Engineer: What surface does this minibinder cover on its target, the RNA polymerase sigma factor SigW?

The target sequence is: MANGQITTPTTDEQIAQKVQKGNNETFSFLVEKYELSIKRYARKFTQDSETINDITQTVFLKAFSHINSFNPKLKFSSWLYRIAHNELVNFLKKKKELPLFDFDTFWPHSAPGKKELENETEKIMMRETFEKCLAKIPAKYREVINFYYLEDLSYEEISEILQTPVSTIGVRLKRGKTILKNLCHNKNIWNNQ

The starting binder is: SEEEERERLLKEFSRRLDKLEELLKRLGVEDPEFEEDKEETLREVEKGHPGYANFKHNDMFGTAIHLALEAGADPEELRREVEEILSQ

Co-folded model of the target and the binder:
């Protein structure tokens, strides 16, 4: 606060700096801001609520305990998502169960030719419908769409999080959008029952 | 044993992914990530991460289905062919 201008909002990076300087209580603002987003990301890998909660808690525990390694000149969200990605990969590496391929998840059920959004009510509910549609595409497209469109990360930040070349991020985004458009067009997700 | 299960999984996933690649080629579908994704999947089996390898394996099948439908494959025939590959 000492060198802040009047009216300047506190950024995530400034909050992280306060935690680095020993003001540990302010970390709760970052948890409140990101908890649902981390859970949303974890849902791309598992549907088990208890596992999602455990991974989310571990992500924030690690972020807090390693906060001094965060560079506040960089975006806090991308640093946090790198931790989340690593925890989810670690979770998958520990699994011994081999669930069968789930056709119901990936298979379009709608007849071709269904119109896009037709009314304001469908637009108001678009986020919930979008999440349901997103759950039906392959995980590698789900995560880049999530990071770019929902979390507003750059190609470079996504590349760092996923350890994947920038050119590949661009290709996955383009393909993921096409798949989503065709899936939503082919499903009656946008219409009310 | 774990080594026997690992070898069985390697053969099973390799066979399925090779057949999946043949299907995509026959349909005229190009996936520049396919070979790298296959190698990564099999590598995770070799490293002793069968759950992660299975996640990747299933994600590759989901990708192939969406790409094939985008290319105009008949949905009923595509489903039968994919089911046959997965059952072997």
């Amino acid at each position: 606060m000492a060198n802040g201008q009047i009216t300047t909002p506190t950024t995530d990076e400034q909050i992280a700096q306060k935690v680095q300087k020993g003001n540990n209580e302010t970390f709760s603002f970052l948890v409140e801001k990101y908890e649902l987003s981390i859970k949303r990301y974890a849902r791309k890998f598992t549907q088990d609520s208890e596992t999602i909660n455990d991974i989310t808690q571990t992500v924030f525990l690690k972020a807090f305990s390693h906060i001094n390694s965060f560079n506040p000149k960089l975006k806090f969200s991308s640093w946090l998502y790198r931790i989340a990605h690593n925890e989810l990969v670690n979770f998958l590496k520990k699994k011994k169960e081999l669930p069968l391929f789930d056709f119901d998840t990936f298979w379009p059920h709608s007849a071709p030719g269904k119109k896009e959004l037709e009314n304001e009510t469908e637009k108001i509910m678009m986020r919930e419908t979008f999440e349901k549609c997103l759950a039906k595409i392959p995980a590698k497209y789900r995560e880049v769409i999530n990071f770019y469109y929902l979390e507003d990360l750059s190609y470079e930040e996504i590349s760092e999080i996923l350890q994947t070349p920038v050119s590949t991020i661009g290709v996955r985004l383009k393909r993921g959008k096409t798949i989503l458009k065709n899936l939503c067009h082919n499903k009656n997700i946008w219409n009310n029952q | 044993s774990e080594e026997e299960e690992r070898e069985r999984l390697l053969k099973e996933f390799s066979r399925r992914l090779d057949k999946l690649e043949e299907l995509l080629k026959r349909l005229g579908v190009e996936d520049p990530e396919f070979e790298e994704d296959k190698e990564e999947t099999l590598r995770e089996v070799e490293k002793g991460h069968p759950g992660y390898a299975n996640f990747k394996h299933n994600d590759m099948f989901g990708t192939a289905i969406h790409l094939a439908l985008e290319a105009g494959a008949d949905p009923e025939e595509l489903r039968r062919e994919v089911e046959e590959i997965l059952s072997q």

Analyst: It covers a hydrophobic stretch including target L92, F101, F103 and W107, and a region around P138 with basic K140, R172 and R175. Binder helix 3 spans both, helix 4 meets the aromatic residues, and helix 2 faces the basic ones. All structures and outcomes here are computed, not measured, and real binding may differ.

Engineer: The starting design is our first reference. True or false: D to E at position 59, in helix 3, changes binding very little.

Analyst: False; predicted binding improves, and this becomes the reference. Binder D59 rests against target P138 and A139 and hydrogen-bonds to the backbone of A139 and K140, whereas E59 only grazes target F106 and A139. Those losses don't explain the gain. Shifts elsewhere may: binder P32, T63 and H66 now meet target R175, P138 and K136, respectively, although other contacts disappear.

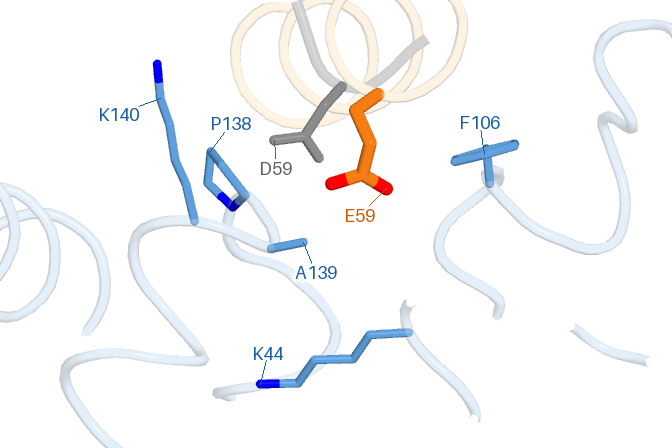
D to E at position 59 near target F106, P138, A139 and K140, with the old side chain gray, the new one orange and target residues blue. The close-ups each come from a single predicted structure, whose polar contacts are dashed; some don't hold up in repeat predictions, and the text doesn't count them.

Engineer: Would Y to E at position 52, early in helix 3, hurt how the binder sticks?

Analyst: Yes, it's predicted to hurt badly. The tyrosine lies against target V89, L92 and K93. Glutamate keeps the backbone hydrogen bond to L92 but loses V89, and its charge probably suits this largely hydrophobic patch poorly.

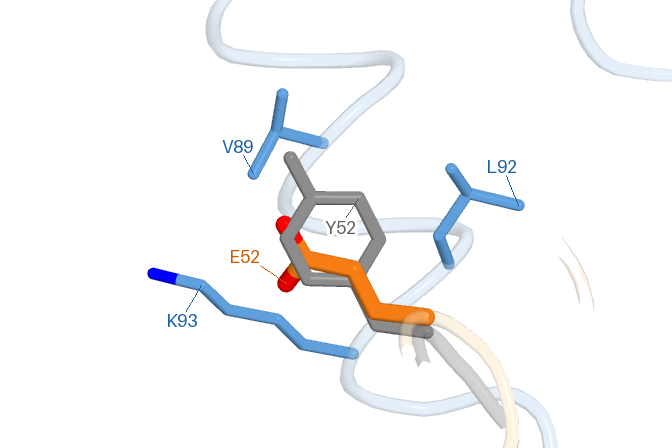
Y to E at position 52, beside target V89, L92 and K93.

Engineer: Does P to M at position 75, in helix 4, leave binding unchanged?

Analyst: No, predicted binding goes down. Methionine settles against target W107, which proline only brushes, but binder I65 loses W107 amid other rearrangements. The new contact may come at the expense of existing ones.

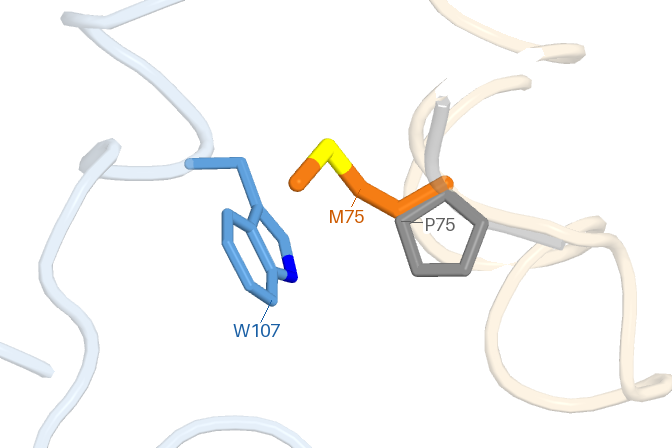
P to M at position 75 near target W107, with the old binder overlaid on the new pose.

Engineer: This trial combines L to Y at position 69, R to G at position 79 and E to F at position 83. Is complex formation favoured or disfavoured?

Analyst: Disfavoured, in the prediction. In binder helix 3, Y69 keeps target P108 but lacks leucine's contact with W107. In helix 4, G79 hardly reaches target F103 and W107, which arginine covers, while F83 meets F103 as glutamate does. Poorer coverage of those rings may be responsible, but no substitution is isolated.

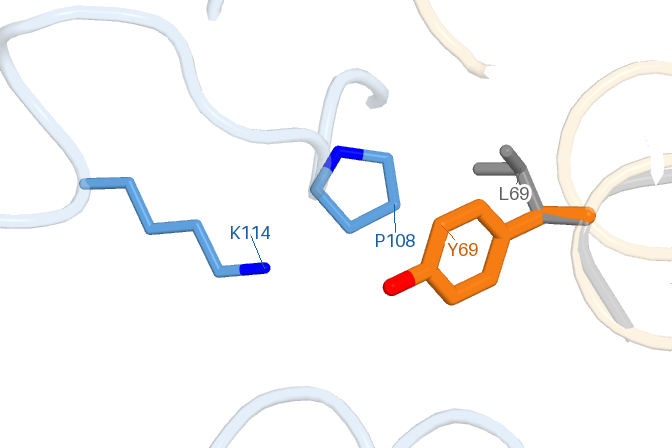
L to Y at position 69 near target P108 and K114, with the old binder overlaid on the new pose.

Engineer: Take D to E at position 37, F to M at position 55 and E to L at position 70 together. Harmful or helpful?

Analyst: Helpful, the prediction suggests, and all three join the reference. In binder helix 2, E37 keeps the salt bridge to target K140 and adds R172. In helix 3, M55 retains target F45 and L92, and L70 retains I179 and L183, nonpolar partners that plausibly prefer leucine to glutamate. The credit belongs to the set.

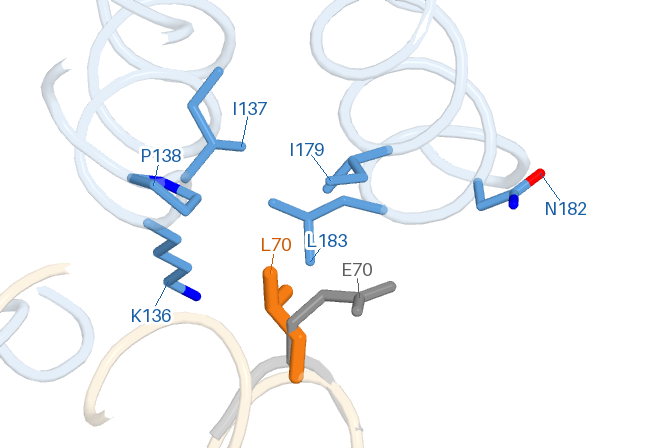
E to L at position 70, near target P138, I179 and L183.

Engineer: I'm tempted to drop the variant with P to A at position 32, E to R at position 33 and P to I at position 75. Would I miss a better binder?

Analyst: No, drop it; predicted binding declines sharply. No reliable bound arrangement emerges, so the new contacts are unknown. In the reference, binder loop residue P32 leans on target R175, P75 skims target W107, and E33 in helix 2 pairs with target K140 and R172. Arginine could repel those basic residues, though either proline replacement may contribute.

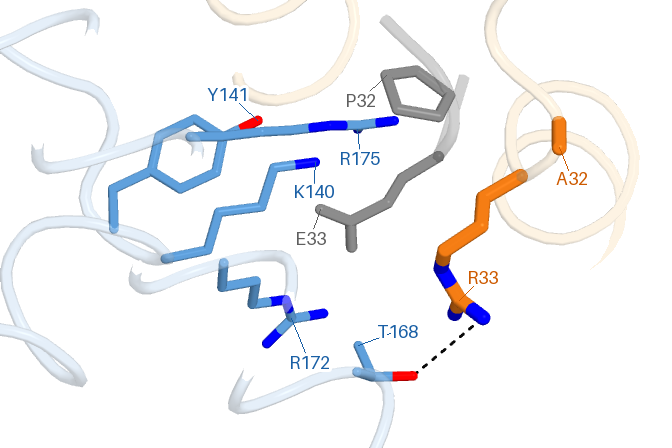
E to R at position 33 and P to A at position 32, near target K140, R172 and R175.

Engineer: True or false: against the reference, N to V at position 58, in helix 3, makes little difference.

Analyst: False; modelled binding deteriorates. Both side chains touch target F101 and F106, but binder N54 loses its hydrogen bond to the target P99 backbone, and binder I65 and L86 lose some aromatic packing. Valine branches close to the backbone and may fit awkwardly here.

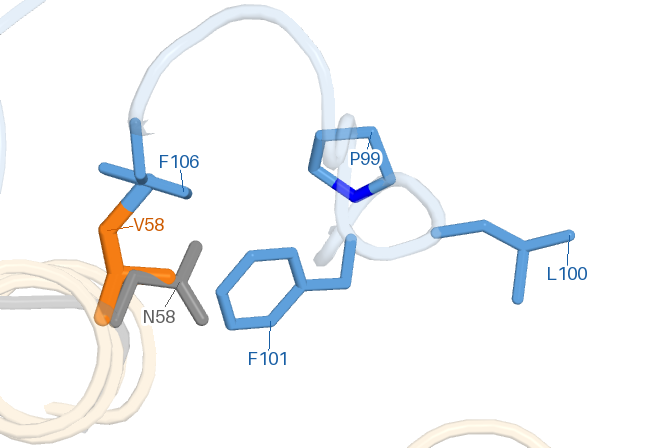
N to V at position 58, beside target P99, F101 and F106.

Engineer: Would combining E to W at position 33, I to L at position 65 and L to E at position 67 hurt?

Analyst: Yes, a large loss is predicted. Binder W33 touches target T168 and V171, giving up the salt bridges to K140 and R172. In helix 3, L65 adds target F103, while E67 trades target P138 for a hydrogen bond to Y141 and a salt bridge to R175. The losses apparently outweigh the additions, though the blame can't be divided.

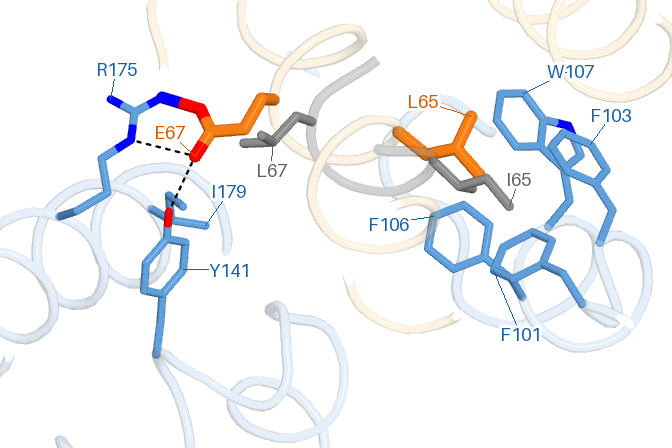
I to L at position 65 and L to E at position 67, near target F101, F103, W107, Y141 and R175.

Engineer: Does N to Q at position 58 leave binding unchanged?

Analyst: Yes, predicted binding is about the same, so N58 stays. Glutamine keeps target F101 and F106 and adds a hydrogen bond to the P99 backbone, without evident benefit. Unlike valine, it preserves an amide and avoids early branching, which may be why it is tolerated.

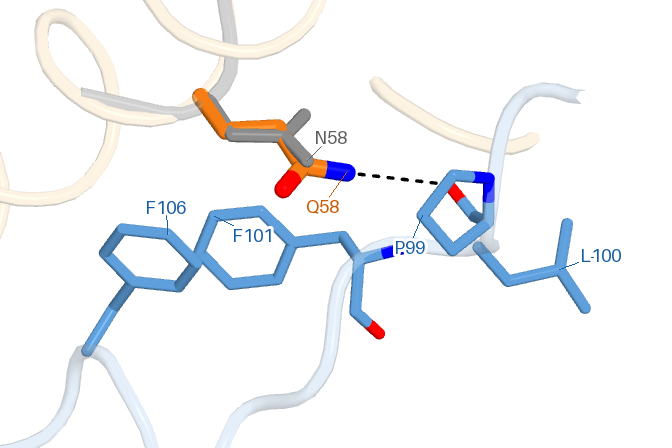
N to Q at position 58, beside target P99, F101 and F106.

Engineer: Is complex formation favoured or disfavoured by E to A at position 30, V to A at position 82 and L to V at position 86 together?

Analyst: Disfavoured, as computed. Binder loop residue 30 still hydrogen-bonds to target R175 through its backbone. In helix 4, A82 keeps target F103, but V86 loses it and retains only F101. Smaller side chains may cover these rings less well, although contacts also shift elsewhere and the substitutions aren't separated.

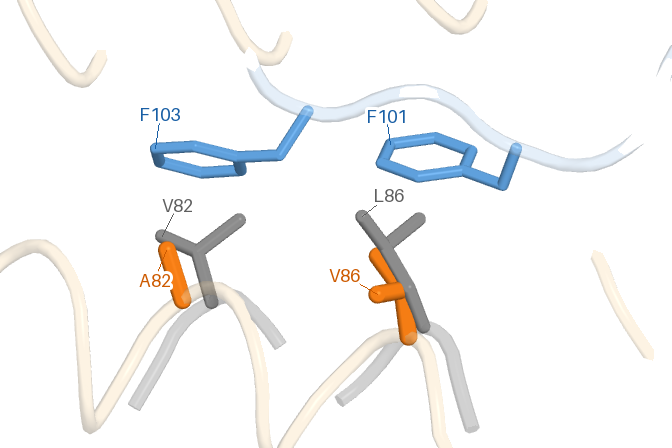
L to V at position 86 and V to A at position 82, beside target F101 and F103.

Engineer: Is L to S at position 67 harmful or helpful?

Analyst: Very harmful, according to the prediction. Leucine sits against target P138, which the small, polar serine scarcely reaches. With no other substitution in this trial, the result suggests that nonpolar bulk matters here.

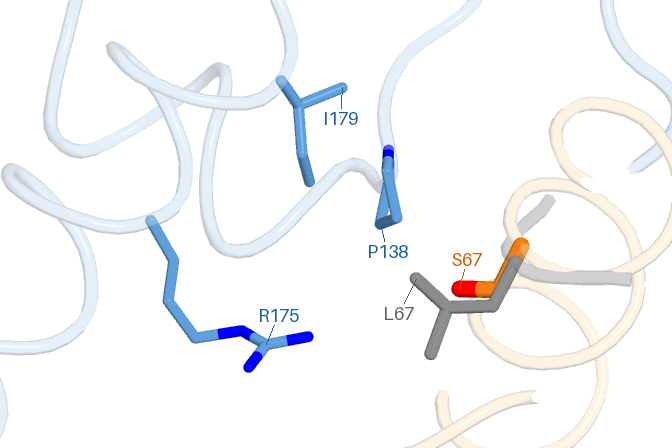
L to S at position 67, near target P138, R175 and I179.

Engineer: Suppose I drop the combination of N to W at position 58, L to T at position 67 and R to V at position 79. Am I missing a better binder?

Analyst: No, expected binding falls steeply. Binder W58 adds target L100 and a hydrogen bond to the P99 backbone, and V79 keeps target F103 and W107. But T67 has little hold on target P138. That echoes serine and is a likely cause, though the other substitutions may contribute.

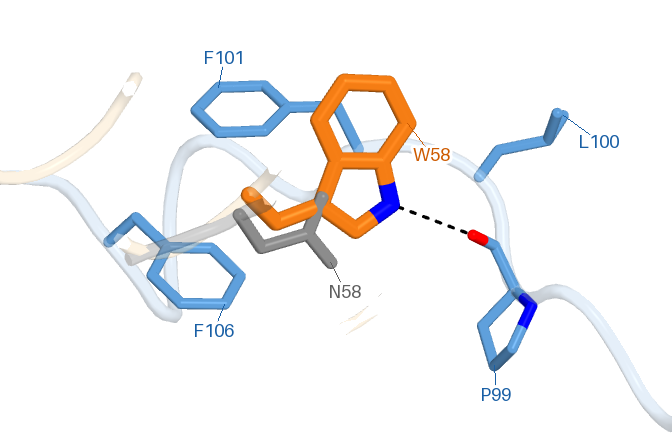
N to W at position 58, beside target P99, L100, F101 and F106.

Engineer: True or false: I to V at position 65 changes binding very little.

Analyst: True, as modelled, and the reference keeps isoleucine. Valine retains target F101 and exchanges W107 for F103 and F106, while binder H66 picks up W107. This aromatic cluster seems able to accommodate a slightly smaller hydrophobic residue.

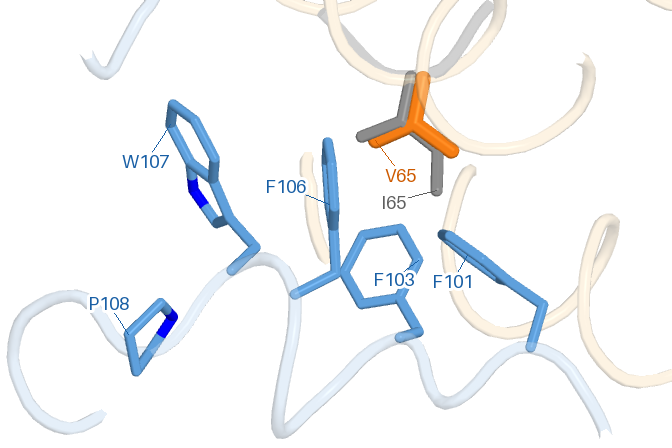
I to V at position 65, among target F101, F103, F106 and W107.

Engineer: Would T to S at position 63, in helix 3, weaken the binder's grip?

Analyst: Yes, it's predicted to. Threonine rests on target P138, while serine only brushes P138 and K140. Both carry a hydroxyl, so threonine's methyl group probably supplies useful packing.

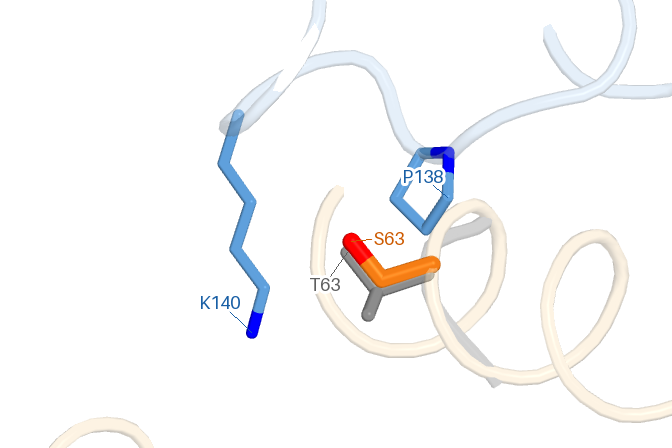
T to S at position 63, beside target P138 and K140.

Engineer: Does Y to P at position 52 leave binding as it is?

Analyst: No, computed binding goes down. Like glutamate, proline keeps target L92 and K93 but loses V89. Backbone hydrogen bonds also disappear, between binder position 52 and target L92 and between binder G51 and target K95. The absence of both an aromatic ring and a backbone NH plausibly contributes.

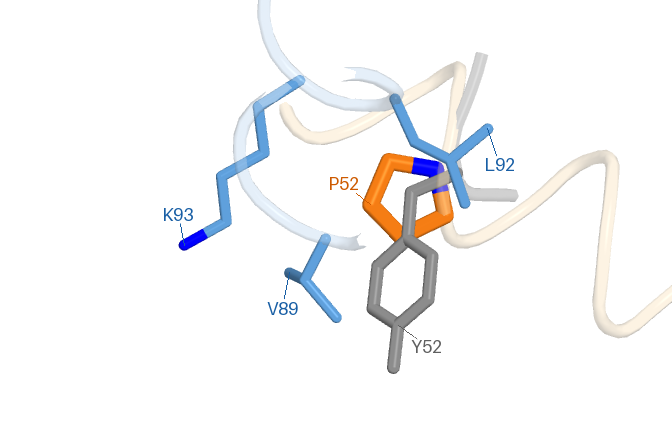
Y to P at position 52, beside target V89, L92 and K93.

Engineer: Is complex formation favoured or disfavoured by L to I at position 70?

Analyst: Neither; it's predicted to be essentially unaffected, so L70 stays. Isoleucine loses target I179 but keeps L183. Similar hydrophobic bulk appears sufficient.

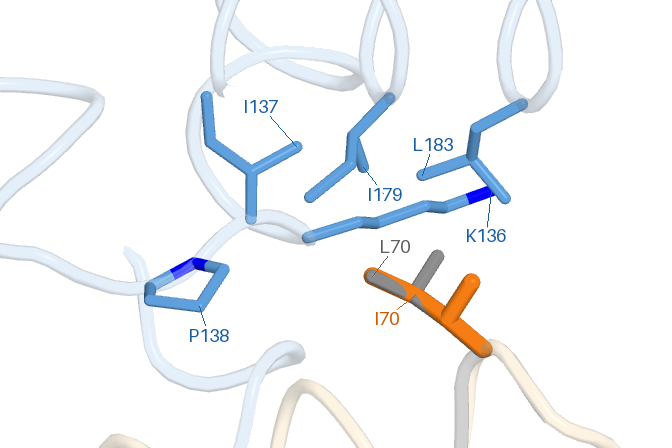
L to I at position 70, near target I179 and L183.

Engineer: Is E to G at position 37 harmful or helpful?

Analyst: Strongly harmful, by the prediction. Glycine loses the salt bridges to target K140 and R172 and makes no lasting contact. Farther away, binder Y52 loses its backbone hydrogen bond and M55 leaves target F45. Lost charge pairing is a likely cause, and glycine may also loosen helix 2.

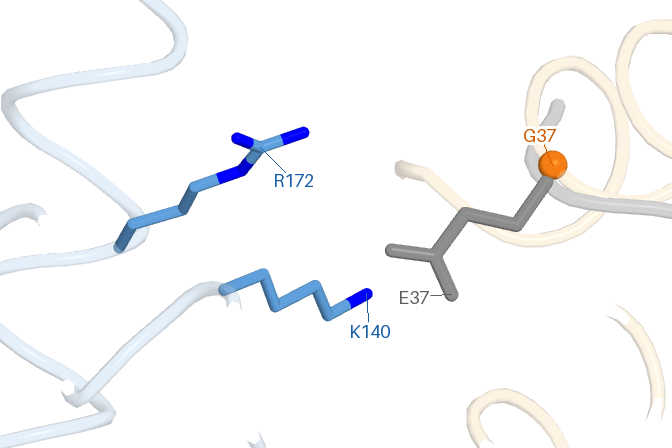
E to G at position 37, near target K140 and R172.

Engineer: Which design comes out best overall?

Analyst: The one carrying D to E at position 37, F to M at position 55, D to E at position 59 and E to L at position 70. Its predicted binding is far better than the starting design's, and its interface is confidently modelled.

Its sequence is: SEEEERERLLKEFSRRLDKLEELLKRLGVEDPEFEEEKEETLREVEKGHPGYANMKHNEMFGTAIHLALLAGADPEELRREVEEILSQ

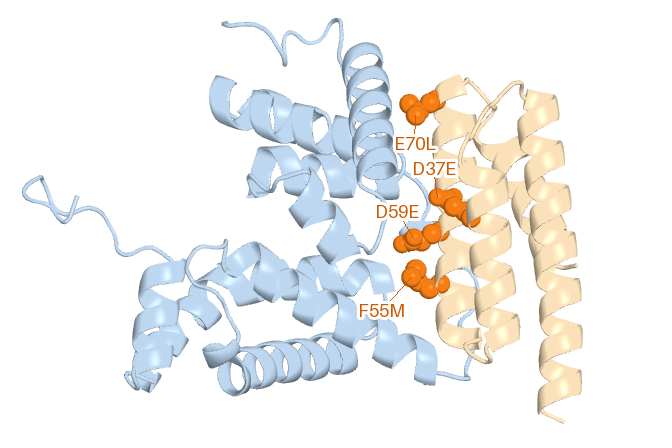
The whole final complex, with the target pale blue, the binder pale orange and side chains that differ from the start as orange spheres.

Engineer: So what does this target want from a binder?

Analyst: The predictions favour glutamates at binder positions 33 and 37, facing target K140 and R172, with the cleaner evidence at 37. Along helix 3, they favour tyrosine at 52 against target V89 and L92, threonine at 63 and leucine at 67 against target P138, and leucine or isoleucine at 70 near target L183. Glutamate is preferred to aspartate at 59, for unclear reasons. The target's aromatic cluster accepts asparagine or glutamine at binder position 58 and isoleucine or valine at 65, and combined trials suggest keeping the bulk of binder R79, V82 and L86.

They disfavour removing the helix 2 acids, putting small polar residues at 67, trimming 63, losing the ring at 52, and placing valine at 58 or methionine at 75. A new contact alone is no guarantee of better predicted binding.